Target, polyhydroxyalkanoic acid synthase from Myxococcia: MQHIIKHDLSPELAKKAADKAAEHYVAKWEKYDAKMTWLSDTHAEVTFRVKGVSVAATIDMQPGEVVIDMQKVPLLLRPFKNMALDVVQRVMEKWIARAKDGELG

Starting design, an 88-residue minibinder: QSIPTVLRVARQTIAMLRQLEVPQNVADLINELERFVNESAERAKRERLNPDDADDREFFIIPIIMALLTAILRNYAAWLRKKTGIHN

Here is the predicted structure of the unmutated complex.
């Protein structure tokens, strides 16, 4: 199941915002072996591990939108997946706003 | 705030799981999940005055809960298969 976050940034600025957000969270998640890997200019994977369980999500940078999908989530956990996507929406909107204000650091 | 909602749903899930007959390894995982939920609730109380930290914390809490629940479900399913004698 995928989630779409709309934005009005240029493709370059949108990727910079996503990259900066990822850097922030990968640093905070180092305990869980968090990492982000760009597989192409527009496609990245984010992974981490908890108690032998790997959690993965994909990020696709498309014109005017960022598409996020969490992989391999059991159906019984769908309410938690929905709550996670809501949080990702708020976090990404914060980073998009920082990008528009020139505050990516 | 959605952190209280996440933790409330997690506690409801823990309560339901504790009504099941489970092997010790599943019980240990349920205890670990409950410990994580309780620690998350305490940390959220200490950080209520910093909204940026609240969003960061929620971003971490939900996937960890999901990973622990996945581990619980996988181990419970494996135990049920063994208990019912369905192996091949």
């Amino acid at each position: 199941m995928q989630h779409i976050i709309k934005h009005d940034l240029s493709p370059e600025l949108a990727k910079k915002a996503a990259d900066k957000a990822a850097e922030h969270y990968v640093a905070k998640w180092e305990k869980y072996d968090a990492k982000m890997t760009w597989l192409s200019d527009t496609h990245a994977e984010v992974t981490f591990r908890v108690k032998g369980v790997s959690v993965a999500a994909t990020i696709d940078m498309q014109p005017g939108e960022v598409v996020i999908d969490m992989q391999k989530v059991p159906l019984l956990l769908r309410p938690f997946k929905n709550m996670a996507l809501d949080v990702v929406q708020r976090v990404m909107e914060k980073w998009i706003a920082r990008a528009k204000d020139g505050e990516l650091g | 705030q959605s952190i209280p909602t996440v933790l409330r749903v997690a506690r409801q899930t823990i309560a339901m799981l504790r009504q099941l007959e489970v092997p010790q390894n599943v019980a240990d995982l349920i205890n670990e999940l409950e410990r994580f939920v309780n620690e998350s609730a305490e940390r959220a109380k200490r950080e209520r005055l910093n909204p940026d930290d609240a969003d960061d914390r929620e971003f971490f809490i939900i996937p960890i809960i999901m990973a622990l629940l996945t581990a619980i479900l996988r181990n419970y399913a494996a135990w049920l298969r063994k208990k019912t004698g369905i192996h091949n």

All structures and binding effects described here were predicted by computer, not measured in a lab.

The first variant, Q1S, outperformed the starting design in silico and became the template. Neither glutamine nor serine kept a steady contact with the target from this position in the binder's N-terminal loop, so the contacts did not explain the gain.

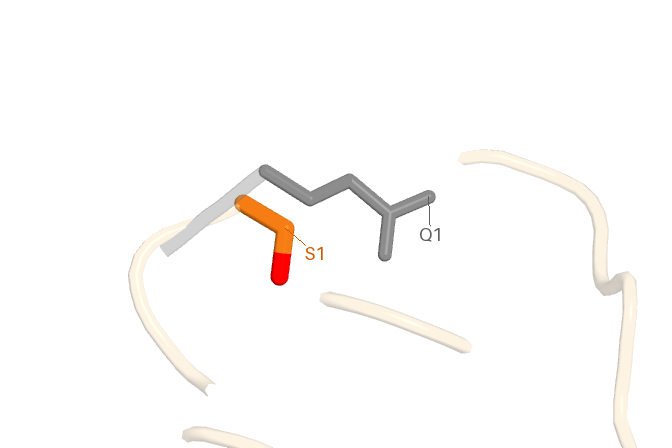
Q1S, with the old side chain in gray and the new one in orange; target residues, blue in the close-ups, are too distant to be drawn here. In every panel, a dashed line is a polar contact in that particular model; the text goes by what most predictions agree on, which may be fewer bonds.

F59Y, in binder helix 3, gave a large predicted loss. The phenylalanine had rested against target Y25, W29, V87 and V88. Tyrosine kept Y25 and V88 but traded the others for V91, and the salt bridges from binder D52 to target K94 and binder D55 to target R90 disappeared. This largely nonpolar patch probably could not take a polar group without rearranging its surroundings. F59 stayed.

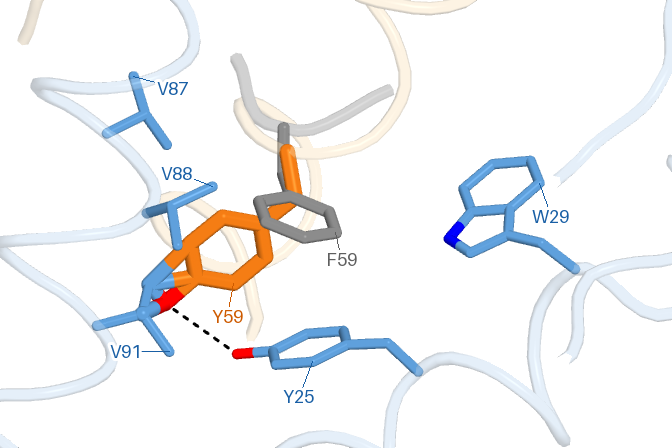
F59Y with target Y25, W29, V87, V88 and V91.

With I65V, further along helix 3, the modelled interaction got weaker, and the change was dropped. Both side chains touched target F80, but binder A10 lost its contact with that ring, while binder L73 gained one with target L77. Valine is a carbon smaller, which may have loosened the fit around F80.

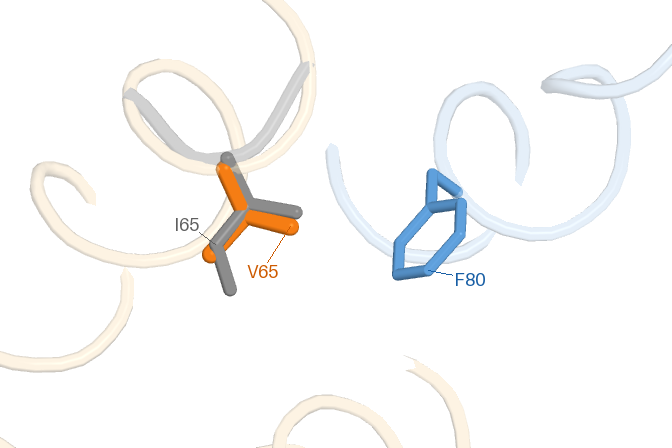
I65V beside target F80.

L68I came out about level with the template by the score. The helix 3 leucine had lain against target V50 and K51, whereas isoleucine had no lasting partner. Those contacts apparently counted for little, though the template kept its leucine.

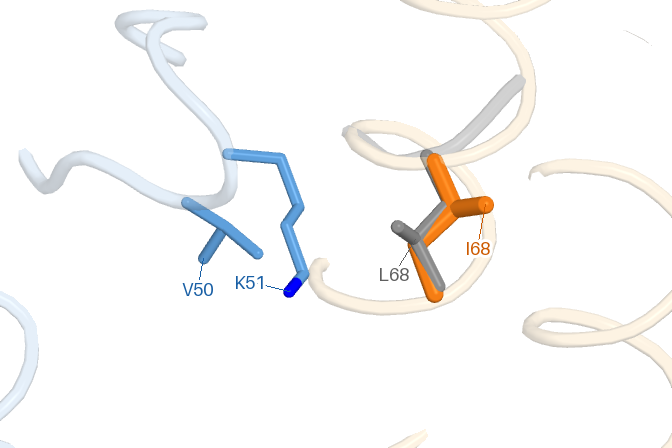
L68I with target V50 and K51.

The F59E variant was expected to be a much weaker binder and was set aside. Glutamate formed a hydrogen bond to target Y25 and a salt bridge with K94, and it touched V91, but the ring's contacts with W29, V87 and V88 were gone. Binder D52 and D55 again lost their bridges to target K94 and R90, respectively. As with tyrosine, the likely cause was a polar group at a site that favored hydrocarbon, a cost the new polar bonds did not repay.

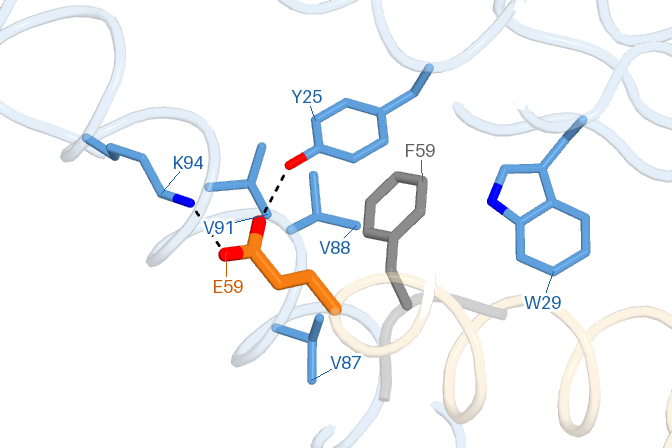
F59E among target Y25, W29, V87, V88, V91 and K94.

In helix 1, V6W underperformed in silico, so valine was retained. It had sat against target F80 and M83, which the much larger tryptophan only grazed, although binder V9 gained a contact with M83. The indole was perhaps too bulky to settle where valine had fitted.

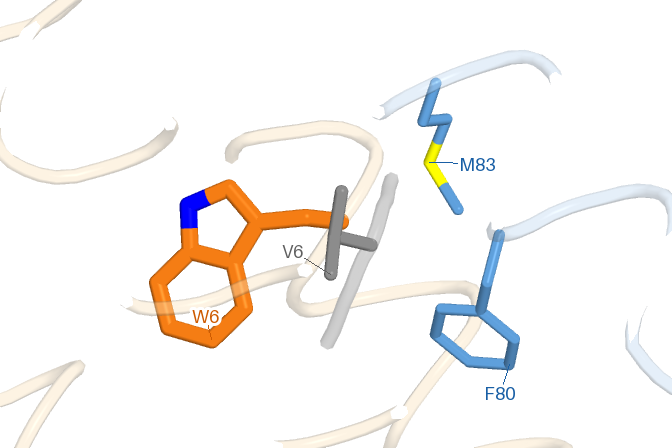
V6W near target F80 and M83.

P63L brought a predicted gain and joined Q1S in the template. The helix 3 proline had contacted target W29 and F48, and leucine kept only F48. Elsewhere, binder S1 and V9 reached target M83, and binder D52 paired with target R98. Proline cannot donate a backbone hydrogen bond, so leucine plausibly steadied the helix while still offering a nonpolar side chain to a nonpolar surface.

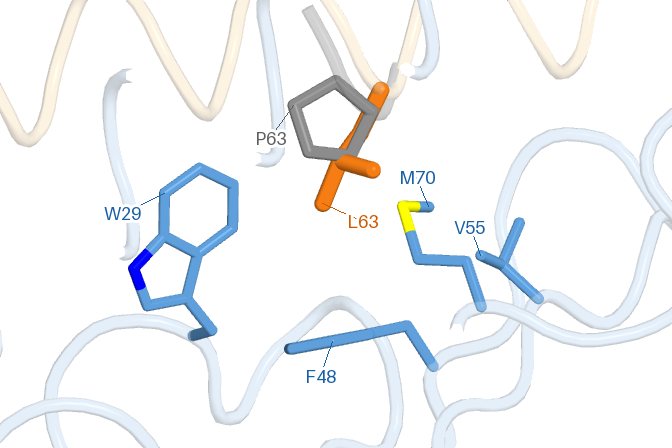
P63L with target W29, F48, V55 and M70.

S1L was inferior to this template by the score and was not kept. The terminal serine now lay against target M83, but leucine found no stable contact. Losing M83 may have mattered, though that is thin evidence at a chain end likely to be mobile.

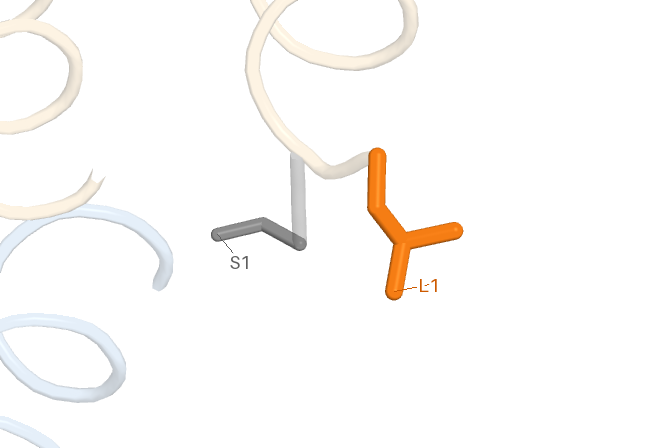
S1L, with the old binder laid onto the new pose and no target residue near enough to draw.

On making F60E in helix 3, the modelled interaction got stronger, and the change was carried forward. Glutamate preserved the phenylalanine's contacts with target W29 and Y32, and added a salt bridge to K31 and a hydrogen bond to Y32. Next door, binder F59 shifted from target W29 to F48. Position 60 seemed to suit a side chain whose carbons could lie along the aromatic rings while its charged tip met polar partners. Unlike glutamate at 59, this one gained polar bonds without giving up its predecessor's neighbours.

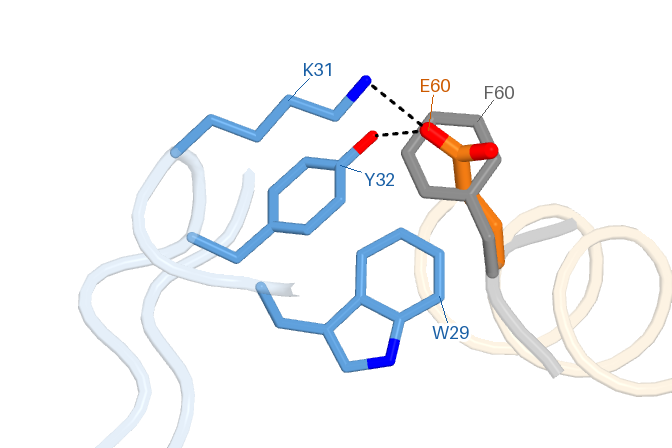
F60E with target W29, K31 and Y32.

V9L made no appreciable difference in silico and was not adopted. The longer helix 1 side chain added target P79 to the existing contacts with F80 and M83. Meanwhile binder T13 lost target L76, and binder M66 exchanged target L77 for V73, so the effects may have cancelled.

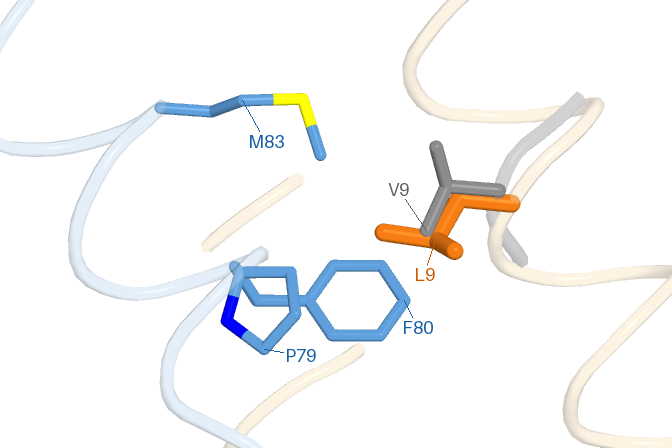
V9L against target P79, F80 and M83.

The D56Q variant was expected to bind about as well as the template, which kept its aspartate. From helix 3, glutamine still touched target K28 and W29, but being neutral it could not form the salt bridge with K28. That charge pair was probably dispensable, or was offset by binder F59 and M66 regaining target W29 and V73, respectively.

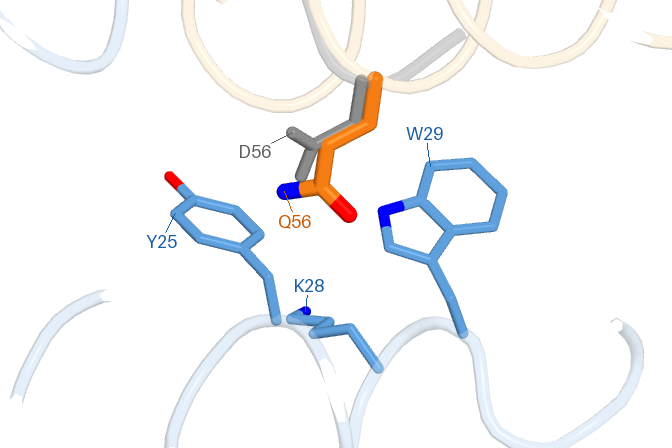
D56Q with target Y25, K28 and W29.

E60M produced a predicted loss, leaving E60 in place. Methionine maintained the contacts with target W29 and Y32 but had neither the K31 salt bridge nor the Y32 hydrogen bond. New hydrogen bonds elsewhere, from binder S1 to target D86 and binder D56 to target Y25, did not compensate. With both phenylalanine and methionine behind glutamate, its polar interactions looked like the source of its advantage.

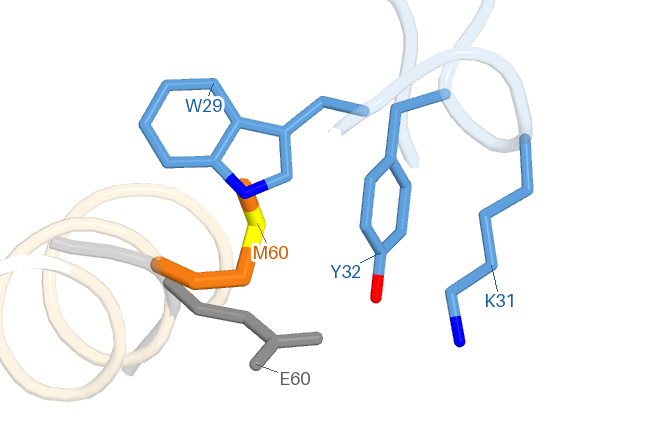
E60M beside target W29, K31 and Y32.

Shortening a helix 3 side chain with I64V left the modelled interaction essentially unchanged. Isoleucine had leaned on target K51, while valine only brushed Y32, V50 and K51. The position seemed to contribute little, and the template stayed as it was.

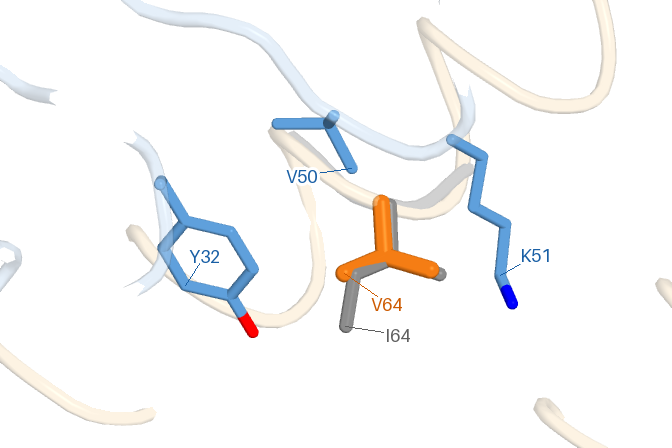
I64V with target Y32, V50 and K51.

At the same position, I64L was on a par with the template by the score. Leucine reached target V50 as well as K51, and binder F59 picked up target Y25 and W29. Neither more nor less contact at 64 had moved the result, which suggested tolerance for aliphatic residues of this size range. Isoleucine remained.

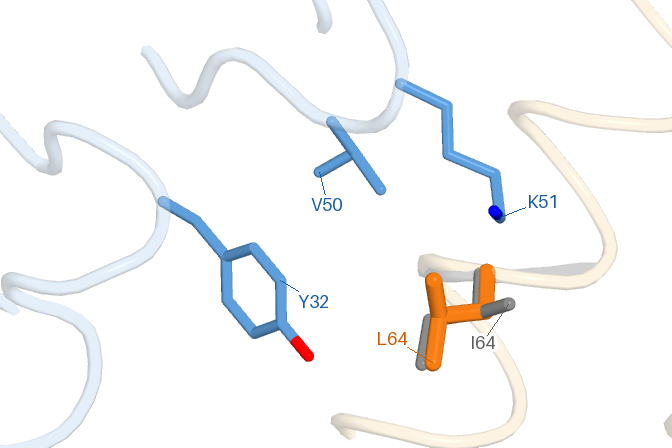
I64L with target Y32, V50 and K51.

L63R underperformed by a wide margin in silico and was discarded. In the template, leucine by now nestled against F48, V50 and V55 on the target's strands. Arginine kept F48 and touched W29 but lost both valines, and the bridge from binder E60 to target K31 broke. Arginine is a good helix former, so the likelier problem was a long, charged side chain in a hydrophobic site.

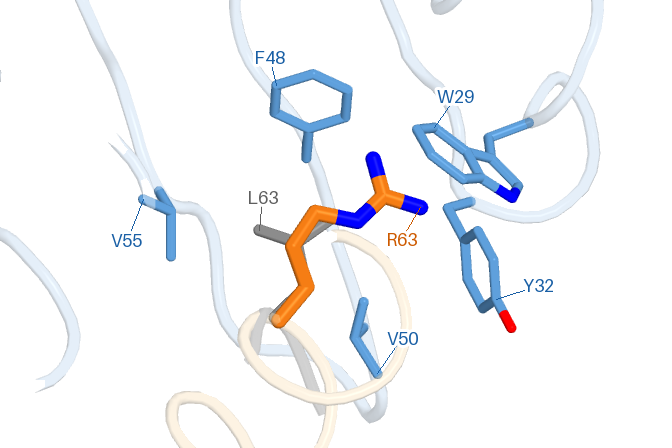
L63R among target W29, Y32, F48, V50 and V55.

T13V, in helix 1, yielded neither a predicted gain nor a loss, and threonine stayed. Replacing its hydroxyl with a methyl group preserved the contact with target L76 and added F80, while binder L63 lost target V55. Any benefit from the extra nonpolar surface was presumably small or offset.

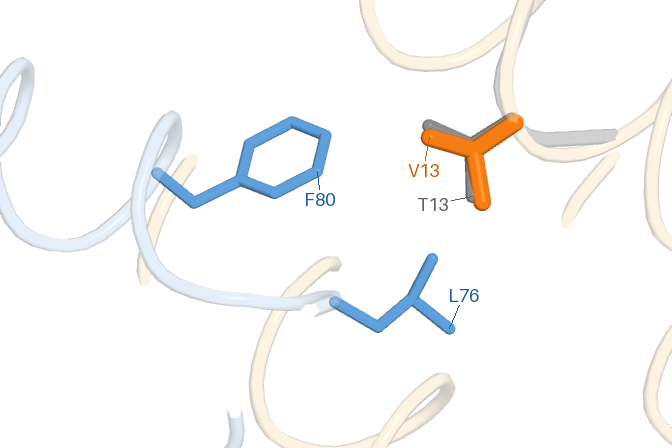
T13V near target L76 and F80.

R11K performed much like the template in silico and was not taken up. This helix 1 position had no persistent target contact with either residue, and the positive charge was conserved, which fitted the neutral result.

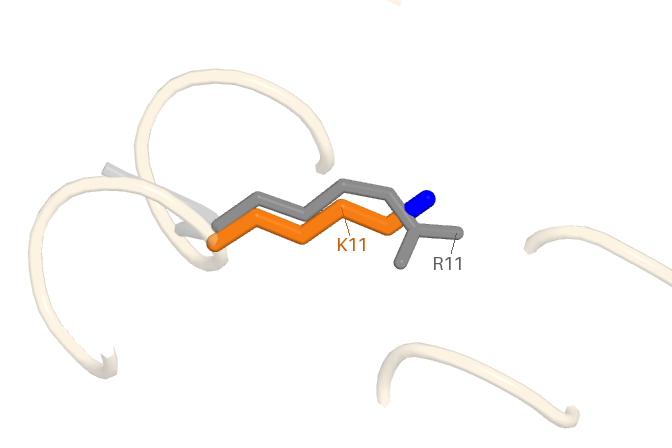
R11K, with no target residue close enough to be drawn.

S1Q, which restored the starting residue, was roughly equal to the template by the score. Serine had touched target M83, whereas glutamine only skimmed R90. Serine was kept, but its earlier advantage did not reappear in this background, for reasons the contacts left unclear.

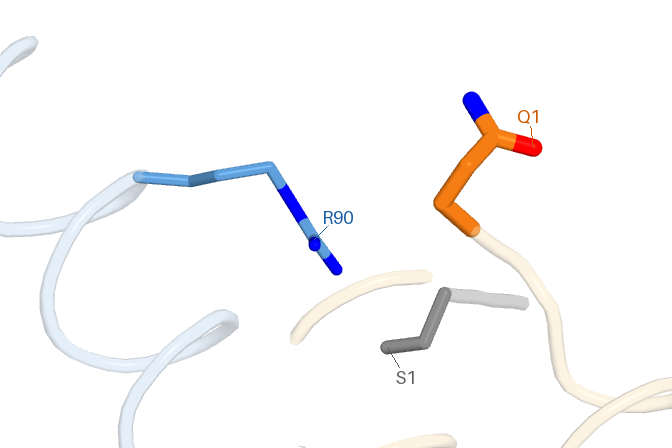
S1Q with target R90, the old binder laid onto the new pose.

With D55N in helix 3, the modelled interaction held about steady, and the template was left alone. Aspartate had formed salt bridges with target R90 and K94, and asparagine replaced them with a hydrogen bond to R90. A neutral polar group apparently sufficed, perhaps because exposed charge pairs gain little over contact with water. This also hinted that losing the bridge to R90 had not been the main cost of the changes at binder position 59.

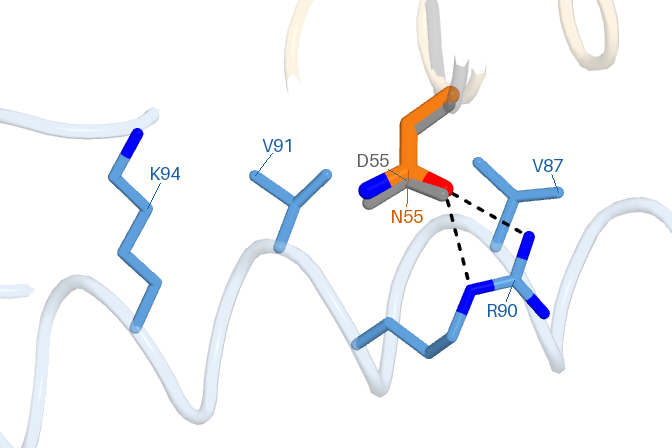
D55N with target V87, R90, V91 and K94.

The best design overall carried Q1S, P63L and F60E. It was expected to be a far stronger binder than the starting design, and its interface was predicted with confidence.

Final sequence: SSIPTVLRVARQTIAMLRQLEVPQNVADLINELERFVNESAERAKRERLNPDDADDREFEIILIIMALLTAILRNYAAWLRKKTGIHN

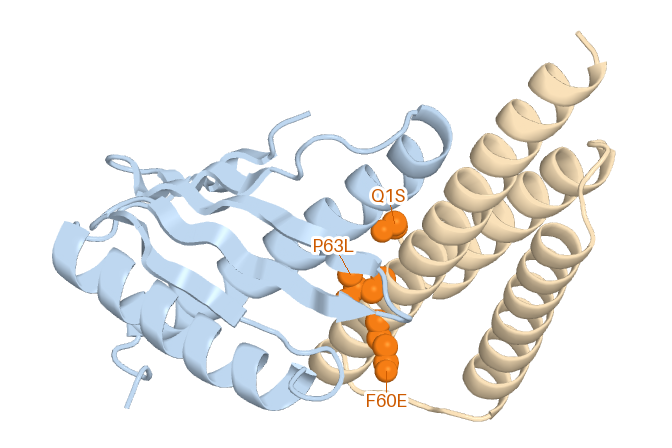
The final complex, with the target in pale blue, the binder in pale orange and the side chains changed by Q1S, F60E and P63L as orange spheres.

Taken together, the predictions favored an interface carried by binder helix 3, with a hydrophobic centre. Position 59 did best as phenylalanine, finally set against target F48, A84, V87 and V88, and position 63 as leucine, against target F48, V50 and V55. Position 60 favored glutamate, which could lie along target W29 and Y32 while bonding to K31 and Y32. Around target F80 and M83, the preferred binder residues were isoleucine at 65 and a compact valine at 6. Binder I62, M66 and L69 also covered F80, but were never varied.

The predictions argued most strongly against tyrosine or glutamate at binder position 59 and arginine at 63. They also disfavored proline at 63, a nonpolar residue at 60, valine at 65, tryptophan at 6 and leucine at 1, where serine's edge over glutamine depended on the background. Conservative changes at 9, 11, 13, 55, 56, 64 and 68 made little difference. Extra contacts alone were a poor guide: new polar bonds accompanied a predicted gain where the side chain's nonpolar contacts survived, and a large predicted loss where they were sacrificed.